Designing a nanobody against a MarR family transcriptional regulator

The target is a MarR family transcriptional regulator from Actinomycetes.

Target sequence: MRIARLVRADSSAEIAPHLYSVLTQLEHQPRTATQLADRDRVSGPAMTRTINALQRLDYVSRSADPDDGRHVIVSLTPEGAKTLRRVKRNRDAWMASRLEKLSDQELTVLAEAARILHKIQEE

Starting nanobody, numbered sequentially along the chain: QVKLQQSGGGLVQPGGSLRLSCAASESNFSIDDLGWYRQAPGNQRELVATIDSDGTAYYADSVKGRFTISRDNAKNTVYLQMNNLEPGDTAVYYCNLEDFTTPSDFEEYWGQGTQVTVSS

Co-folded model of the target and the binder:
């Protein structure tokens, strides 16, 4: 919790976690609003509010599903993609600068912790 | 210091095609993010296409299916292939390079601009 807070505070282009989550889901493919809501485990109305906020920022666009005009497809705009890349890049640069200061022993412990956390997510 | 030199553009009839080129000097081009903007008179500058270092491209809705951004890292060049041009595509087009070799800071470089005019 403290590490995650420090990363967010030190990033130069922070965005709210619920907005960031949607942008990352759209990074390589469009998705329906229903798919986004299911993946984020939020209600349809909550996801609609998130998508509206992202659209006002010009980070996403909506289009009709060509097979079913009642379904809405959500896609990244170029501005959304550019912003997402900047946020990820700044976060990675911040983390890299912190990791450079760790001892070999600390890096080994951190790598094992990451492996264990990854294992927990898969099981 | 990065310098961007644009070429291509000009006058074309509706339905026609143009290819814009933008060559970078002194760039770590393979890791840079690249984009094309356009600005019509009286409008704000609009990002119409962007391509990241792994080759993933994103397009504004107004140009999807008609425009293709691409990069040639060996030549330090980004392209915009514009097909099925419409009068609404008339604008000055600018290439953009985001240099991210500096952590936390981000530097932008702009080409000089290339006029595209779509008129019958």
């Amino acid at each position: 919790m403290r590490i995650a807070r420090l990363v967010r505070a030190d990033s130069s282009a922070e965005i709210a976690p619920h907005l960031y989550s949607v942008l990352t889901q759209l990074e390589h493919q469009p998705r329906t609003a229903t798919q986004l809501a299911d993946r984020d485990r939020v209600s349809g109305p909550a996801m609609t509010r998130t998508i509206n906020a992202l659209q006002r920022l010009d980070y996403v666009s909506r289009s009709a599903d060509p097979d079913d005009g009642r379904h809405v497809i959500v896609s990244l705009t170029p501005e959304g993609a550019k912003t997402l890349r900047r946020v990820k890049r700044n976060r990675d640069a911040w983390m890299a600068s912190r990791l450079e200061k760790l001892s070999d022993q600390e890096l080994t412990v951190l790598a094992e912790a990451a492996r264990i956390l990854h294992k927990i997510q898969e099981e | 210091q990065v310098k961007l030199q644009q070429s291509g553009g000009g006058l074309v009839q509706p339905g026609g095609s143009l290819r814009l080129s933008c060559a970078a000097s002194e760039s770590n081009f393979s890791i840079d993010d690249l984009g094309w903007y356009r600005q019509a008179p009286g409008n704000q500058r609009e990002l119409v296409a962007t391509i990241d270092s792994d080759g993933t491209a994103y397009y504004a809705d107004s140009v999807k299916g008609r425009f293709t951004i691409s990069r040639d890292n060996a030549k330090n060049t980004v392209y915009l292939q514009m097909n099925n041009l419409e009068p609404g595509d008339t604008a000055v087009y600018y290439c953009n390079l985001e240099d991210f070799t500096t952590p936390s800071d981000f530097e932008e470089y702009w080409g000089q601009g290339t006029q595209v005019t779509v008129s019958s």

Every structure and outcome described here is a model's prediction, and none comes from an experiment.

The first trial makes two substitutions in the binder: T to H at position 56 in CDR2, and E to Q at position 98 in CDR3. T56 grazes the target's E27 and H28, while E98 forms salt bridges with its K82 and R86. Predicted binding is reduced. The nanobody shifts its pose, H56 finds no lasting partner, and Q98 hydrogen-bonds to the target's R89. An amide cannot balance the charge of lysine or arginine, which may account for the loss.

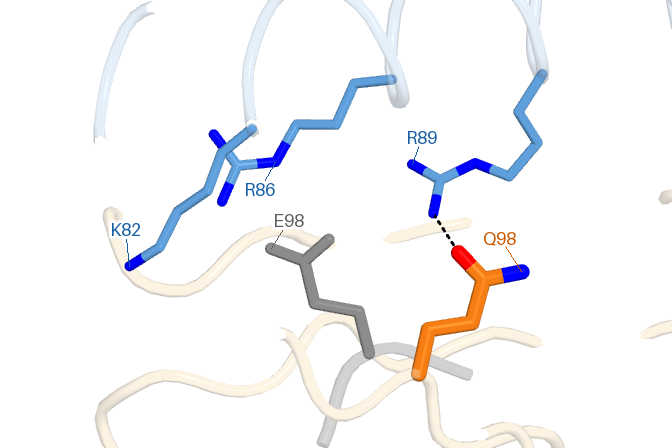
E to Q at position 98, with the old side chain gray, the new one orange, and the target's K82, R86 and R89 blue. Throughout, dashed lines are the polar contacts of just the one model drawn; some don't hold up in repeat predictions, and the text doesn't count them.

Trial 2 returns to the starting design with T to Q at position 50 and T to H at position 56. T50, in CDR2, rests on the target's P78, and T56 brushes E27 and H28. The result is a large predicted loss, with no reliable binding pose. A longer polar side chain may fit poorly beside the proline, though H56 has now appeared in both losses.

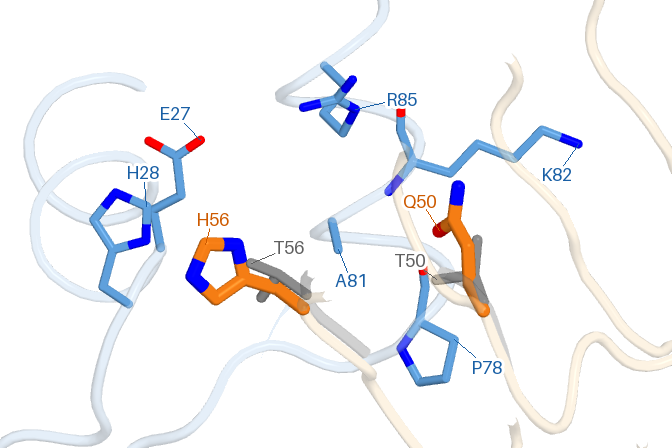
T to Q at position 50 and T to H at position 56, near the target's E27, H28 and P78.

Trial 3 combines E to Q at position 98 with E to D at position 108. Each of these CDR3 glutamates pairs with the target's K82 and R86. Predicted binding is greatly reduced, and the nanobody cannot be placed with confidence. Removing one charge and shortening the reach of the other probably leaves this basic patch poorly matched.

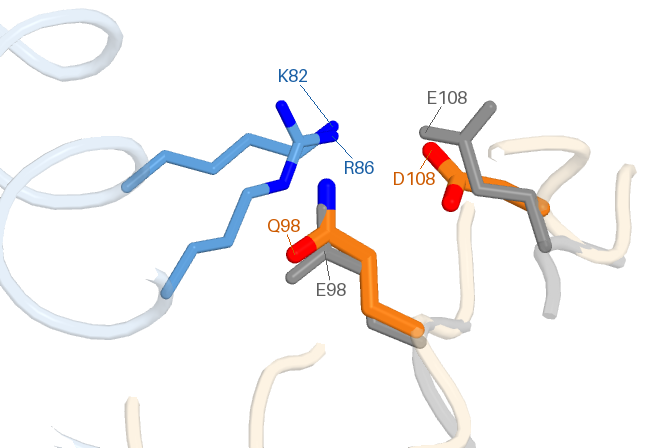
E to Q at position 98 and E to D at position 108, laid onto the earlier pose beside the target's K82 and R86.

Trial 4 tests Y to W at position 58 and E to W at position 108. Y58, in CDR2, hydrogen-bonds to the backbone of the target's E27 and lies against E27, L76, P78 and A81. E108 pairs with K82 and R86. A large predicted loss follows, and the pose is uncertain. Tryptophan may be too bulky at 58 and supplies no charge at 108; either could be responsible.

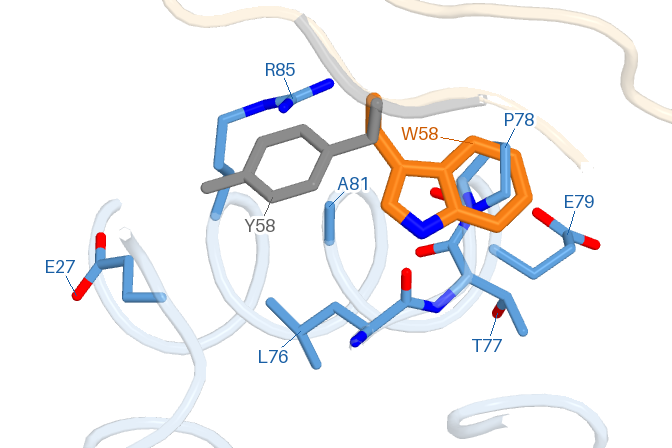
Y to W at position 58, laid onto the earlier pose near the target's E27, L76, P78 and A81.

Trial 5 introduces Y to R at position 58 and F to Q at position 106. Y58 occupies the target's surface between E27 and P78, and F106, in CDR3, leans on R86. Predicted binding is much reduced, again without a dependable pose. Flat rings pack well against proline and arginine, and flexible polar side chains may be poor replacements.

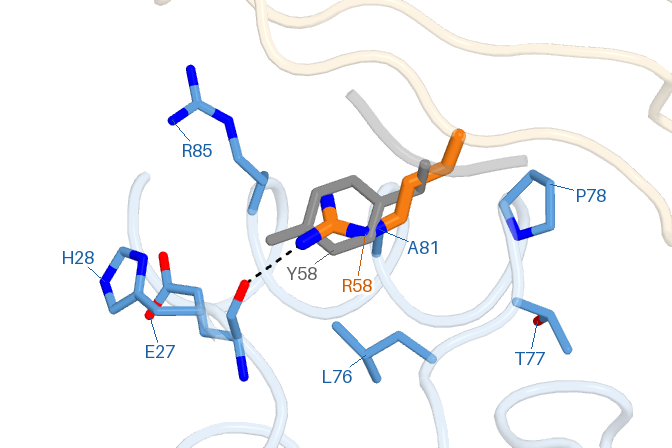
Y to R at position 58, with the target's E27, L76, P78 and A81.

In trial 6 the substitutions are D to N at position 54 and Y to G at position 58. D54, in CDR2, only skims the target's H28, whereas Y58 provides packing and the hydrogen bond to E27. The predicted loss is large, and no convincing pose emerges. Glycine removes the whole side chain, making position 58 the likelier cause.

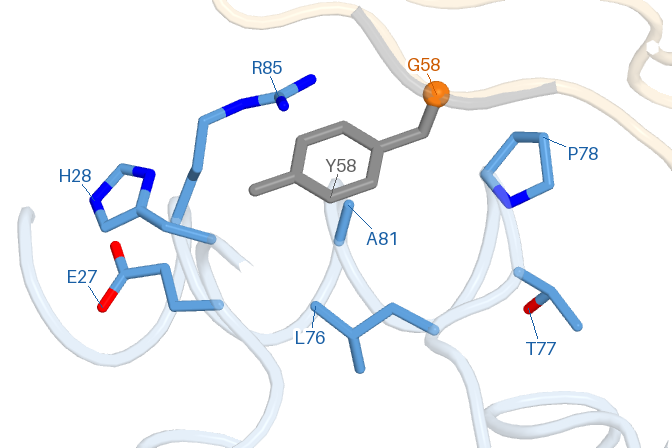
Y to G at position 58, laid onto the earlier pose near the target's E27, L76, P78 and A81.

Trial 7 makes D to F at position 52 in CDR2 and S to G at position 104 in CDR3. D52 lies against the target's R85 without forming a salt bridge, and S104 lightly touches N90 and A93. Predicted binding is improved. F52 spreads across A81, K82 and R85, G104 stays peripheral, and the binder's N96 gains a hydrogen bond to K82. Removing a poorly paired charge, adding packing or freeing the CDR3 backbone could each contribute. Both substitutions are kept in what is now the best design so far.

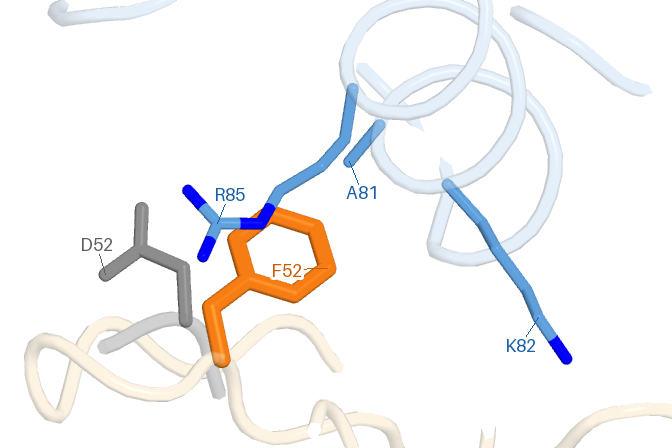
D to F at position 52, with the target's A81, K82 and R85.

Trial 8 builds on that design with Y to L at position 58 and F to R at position 106. Y58 bonds to the target's E27 backbone and covers L76, P78 and A81, while F106 rests on R86. This gives a large predicted loss. L58 reaches only A81, and R106 pairs with the target's E14 but brings positive charge close to R86. The binder's D33 and T50 also lose their holds on R85 and P78. New polar contacts elsewhere apparently cannot offset the lost packing and likely repulsion.

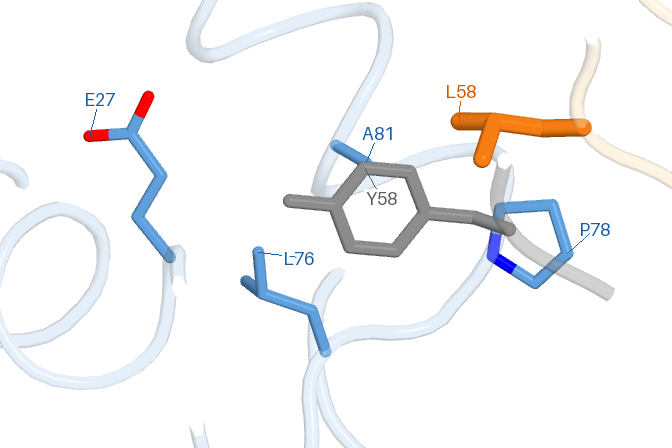
Y to L at position 58, with the target's E27, L76, P78 and A81.

Trial 9 pairs E to G at position 98 with P to T at position 103. E98 packs against the target's K82 and forms salt bridges with K82 and R86; P103, in CDR3, grazes A93. Predicted binding is reduced. G98 scarcely reaches R86, and T103 has no stable contact. The binder's D32 picks up R85 and R89 as D33 lets go of R85. As with glutamine, the missing charge at 98 is a plausible cause.

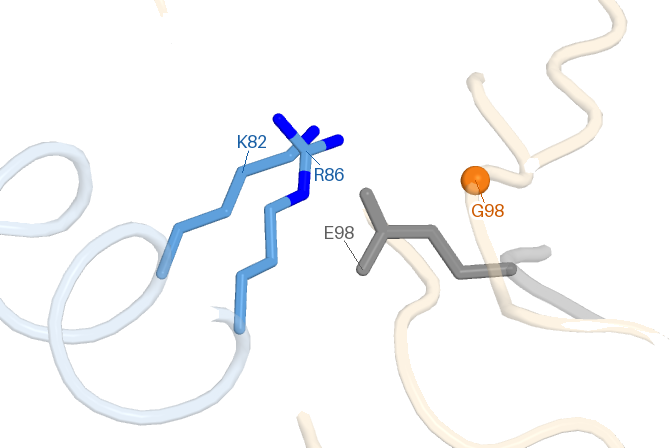
E to G at position 98, with the target's K82 and R86.

Trial 10 examines S to R at position 53 and F to Y at position 100. S53, in CDR2, hydrogen-bonds to the target's R85, and F100, in CDR3, lies on R89. Predicted binding is essentially unchanged, so neither is kept. R53 makes no lasting contact, Y100 preserves the packing, and the binder's D54 replaces D33 as the partner of R85. That arginine seems able to accept different partners.

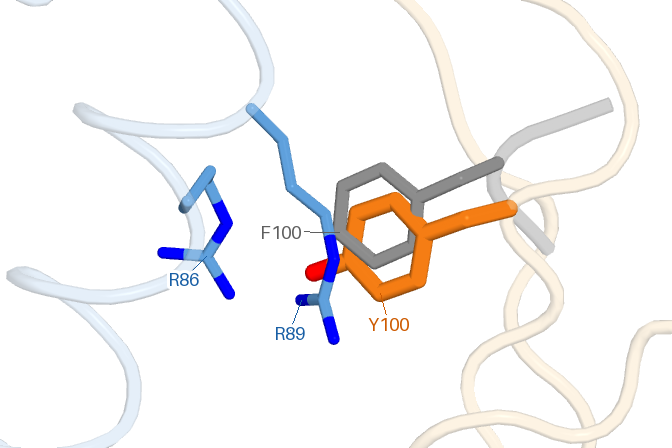
F to Y at position 100, with the target's R86 and R89.

Trial 11 makes F to A at position 52 and Y to H at position 58. F52 covers the target's A81, K82 and R85, and Y58 bonds to E27 while covering L76, P78 and A81. Predicted binding stays about level, and the best design so far stands. A52 touches only R85, but H58 retains the backbone hydrogen bond and the packing on L76 and A81. The binder's T50 and T56 gain hydrogen bonds to R85 and H28. A compact polar ring can apparently serve at 58, and the ring at 52 looks dispensable.

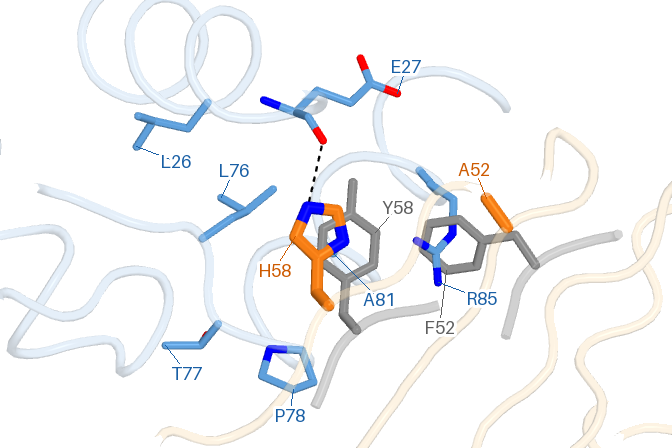
Y to H at position 58 and F to A at position 52, with the target's E27, L76, A81 and R85.

Trial 12 tries E to Q at position 98 and F to E at position 100. E98 pairs with the target's K82 and R86, and F100 packs against R89. There is a large predicted loss, with no trustworthy pose. An acid at 100 evidently does not make up for neutralizing 98, and giving up the nonpolar surface may add to the cost.

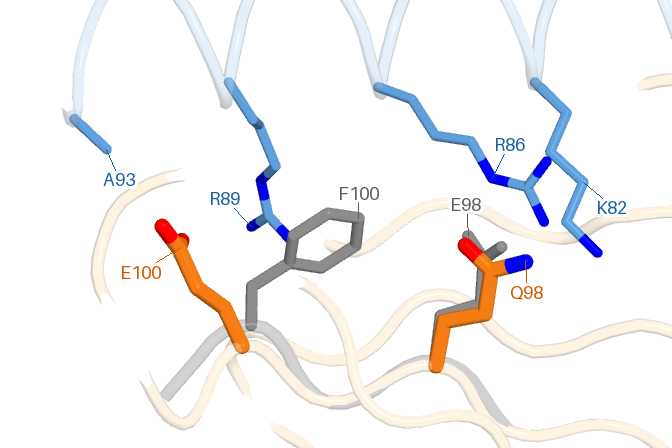
E to Q at position 98 and F to E at position 100, laid onto the earlier pose near the target's K82, R86 and R89.

Trial 13 combines Y to K at position 58 with F to D at position 100. The old rings contact the target's E27, L76, P78 and A81, and its R89, respectively. Predicted binding is sharply reduced. K58 still touches P78 and A81 but loses L76 and the bond to E27, while D100 forms a salt bridge with R89. Charges are costly to take out of water, so a new salt bridge need not repay the loss of ring contacts.

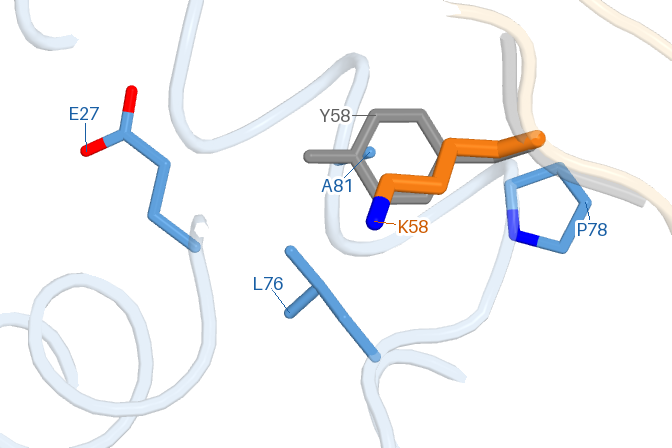
Y to K at position 58, with the target's E27, L76, P78 and A81.

Trial 14 tests F to Y at position 52 and G to W at position 104. F52 lies over the target's A81, K82 and R85, and G104 skims N90 and A93. The outcome is a predicted loss. Y52 leaves K82 but reaches E27 and hydrogen-bonds to the backbone of A81, while W104 packs against the target's W94. These contacts look favorable and do not explain the result.

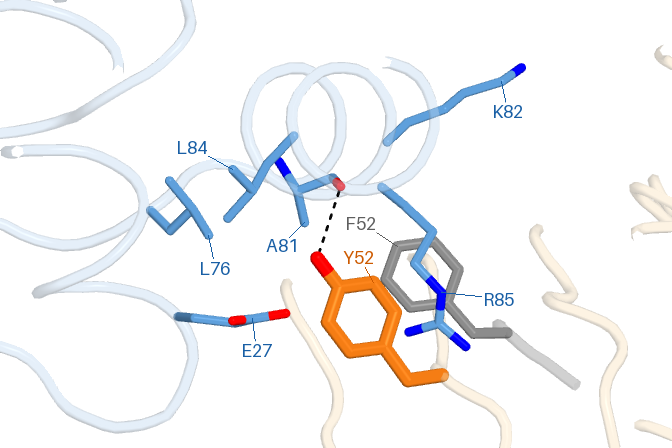
F to Y at position 52, with the target's E27, A81, K82 and R85.

Trial 15 introduces F to S at position 52 and E to N at position 107. F52 packs against the target's A81, K82 and R85, while E107, in CDR3, has no regular partner. Predicted binding is about the same, and neither substitution is adopted. S52 touches only R85, N107 remains free, and the binder's T50 takes over from S53 in bonding to R85. With alanine and serine both tolerated, the gain in trial 7 may owe more to removing aspartate, or to G104, than to the ring.

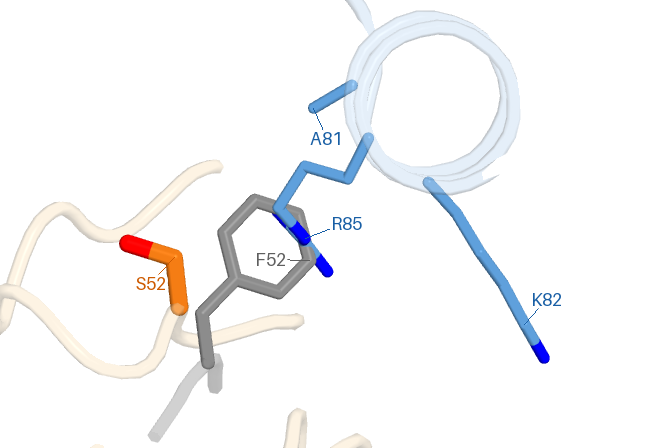
F to S at position 52, with the target's A81, K82 and R85.

In trial 16 the substitutions are F to L at position 100 and P to F at position 103. F100 rests on the target's R89, and P103 brushes A93. Predicted binding holds steady, leaving the best design so far in place. L100 keeps the contact with R89, and F103 reaches the target's S97 without evident benefit. Position 100 seems to need nonpolar bulk, which need not be aromatic.

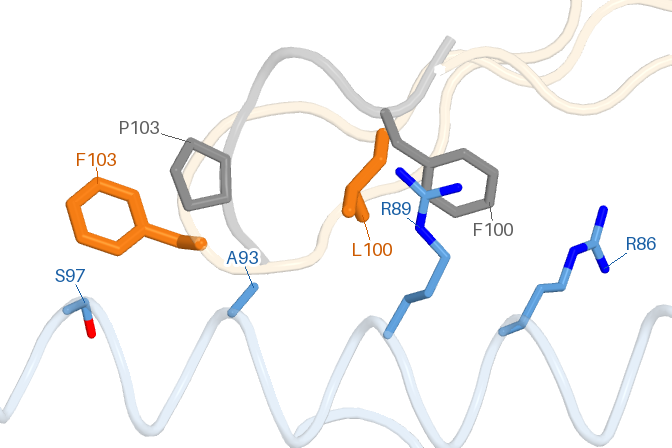
P to F at position 103 and F to L at position 100, with the target's R89, A93 and S97.

Trial 17 makes Y to T at position 59 and E to D at position 98. Y59, in CDR2, grazes the target's P78, and E98 engages K82 and R86. The result is a predicted gain, and both substitutions enter the best design so far. T59 remains marginal, while D98 keeps the salt bridge with R86 and withdraws from K82. The shorter acid may preserve the useful charge with less flexibility to lose, although T59 could also be responsible.

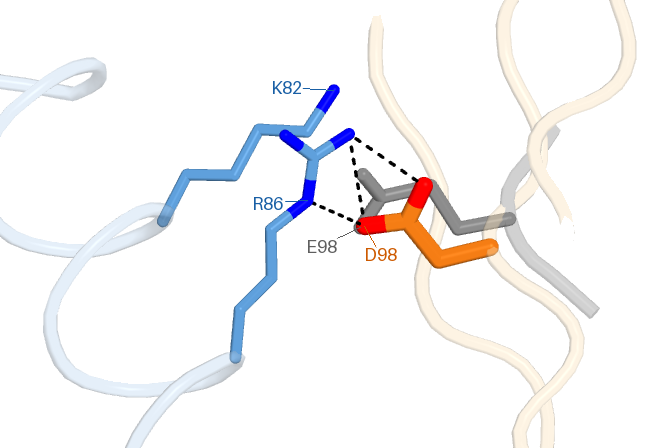
E to D at position 98, with the target's K82 and R86.

Trial 18 applies S to A at position 53 and Y to L at position 58 to the updated design. S53 hydrogen-bonds to the target's R85, and Y58 bonds to E27 and covers L76, P78 and A81. Predicted binding is reduced. A53 only brushes R85 and R89, and L58 retains just P78. The binder's T50 and F52 lose P78 and A81, and its Y37 loses a hydrogen bond to K82. Since the S53 bond was given up earlier without a predicted penalty, leucine is the likelier cause.

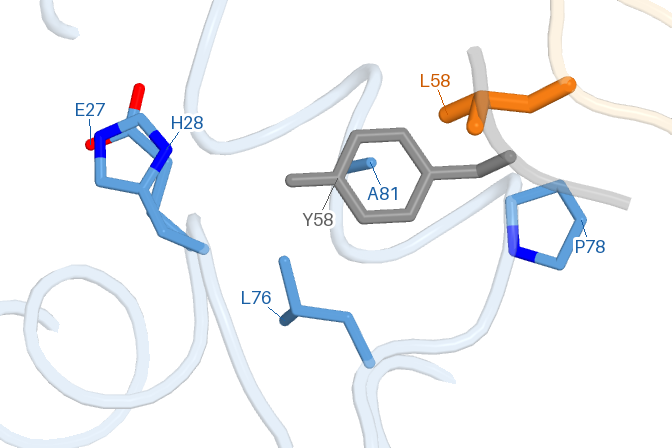
Y to L at position 58, with the target's E27, L76, P78 and A81.

The best design overall comes from trial 17 and carries F52, T59, D98 and G104. Its predicted binding is greatly improved over the start, and its interface is modelled with moderate confidence.

Final sequence: QVKLQQSGGGLVQPGGSLRLSCAASESNFSIDDLGWYRQAPGNQRELVATIFSDGTAYTADSVKGRFTISRDNAKNTVYLQMNNLEPGDTAVYYCNLDDFTTPGDFEEYWGQGTQVTVSS

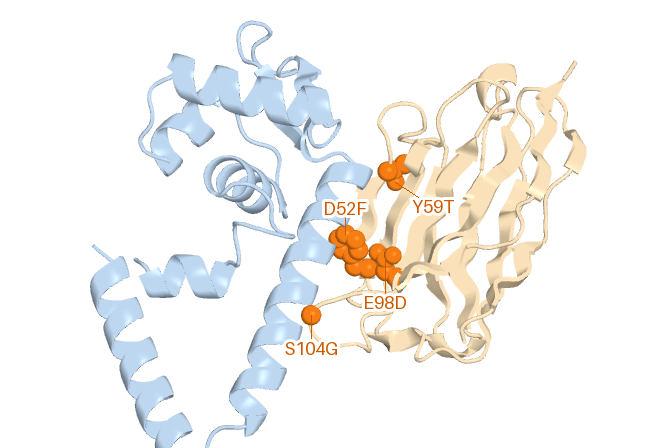
The final complex, with the target pale blue, the binder pale orange, and side chains that differ from the start as orange spheres.

Because every trial changes two positions, the preferences of single positions are inferences. The predictions favor a binder that meets the target's basic helical face, K82, R85, R86 and R89, with both acids and nonpolar side chains. In the binder, D98 pairs with R86, E108 with K82 and R86, and D33 with R85 and R89. F100 and F106 pack against the arginines, and tyrosine or leucine also serves at 100.

Beside that face, the predictions favor tyrosine, or possibly histidine, at binder position 58: a ring that covers the target's L76 and A81 and hydrogen-bonds to the E27 backbone. The binder's L47 and T50 pack against P78, while its framework residues Y37 and D61 bond to K82 and S61. Position 52 accepts phenylalanine, alanine or serine.

The substitutions to avoid are those that accompany predicted losses: removing the charge at 98, replacing E108 or F106, putting an acid at 100, or placing tryptophan, glycine, leucine or a basic residue at 58. Added bulk at 103 or 104 brings new contacts but no predicted gain.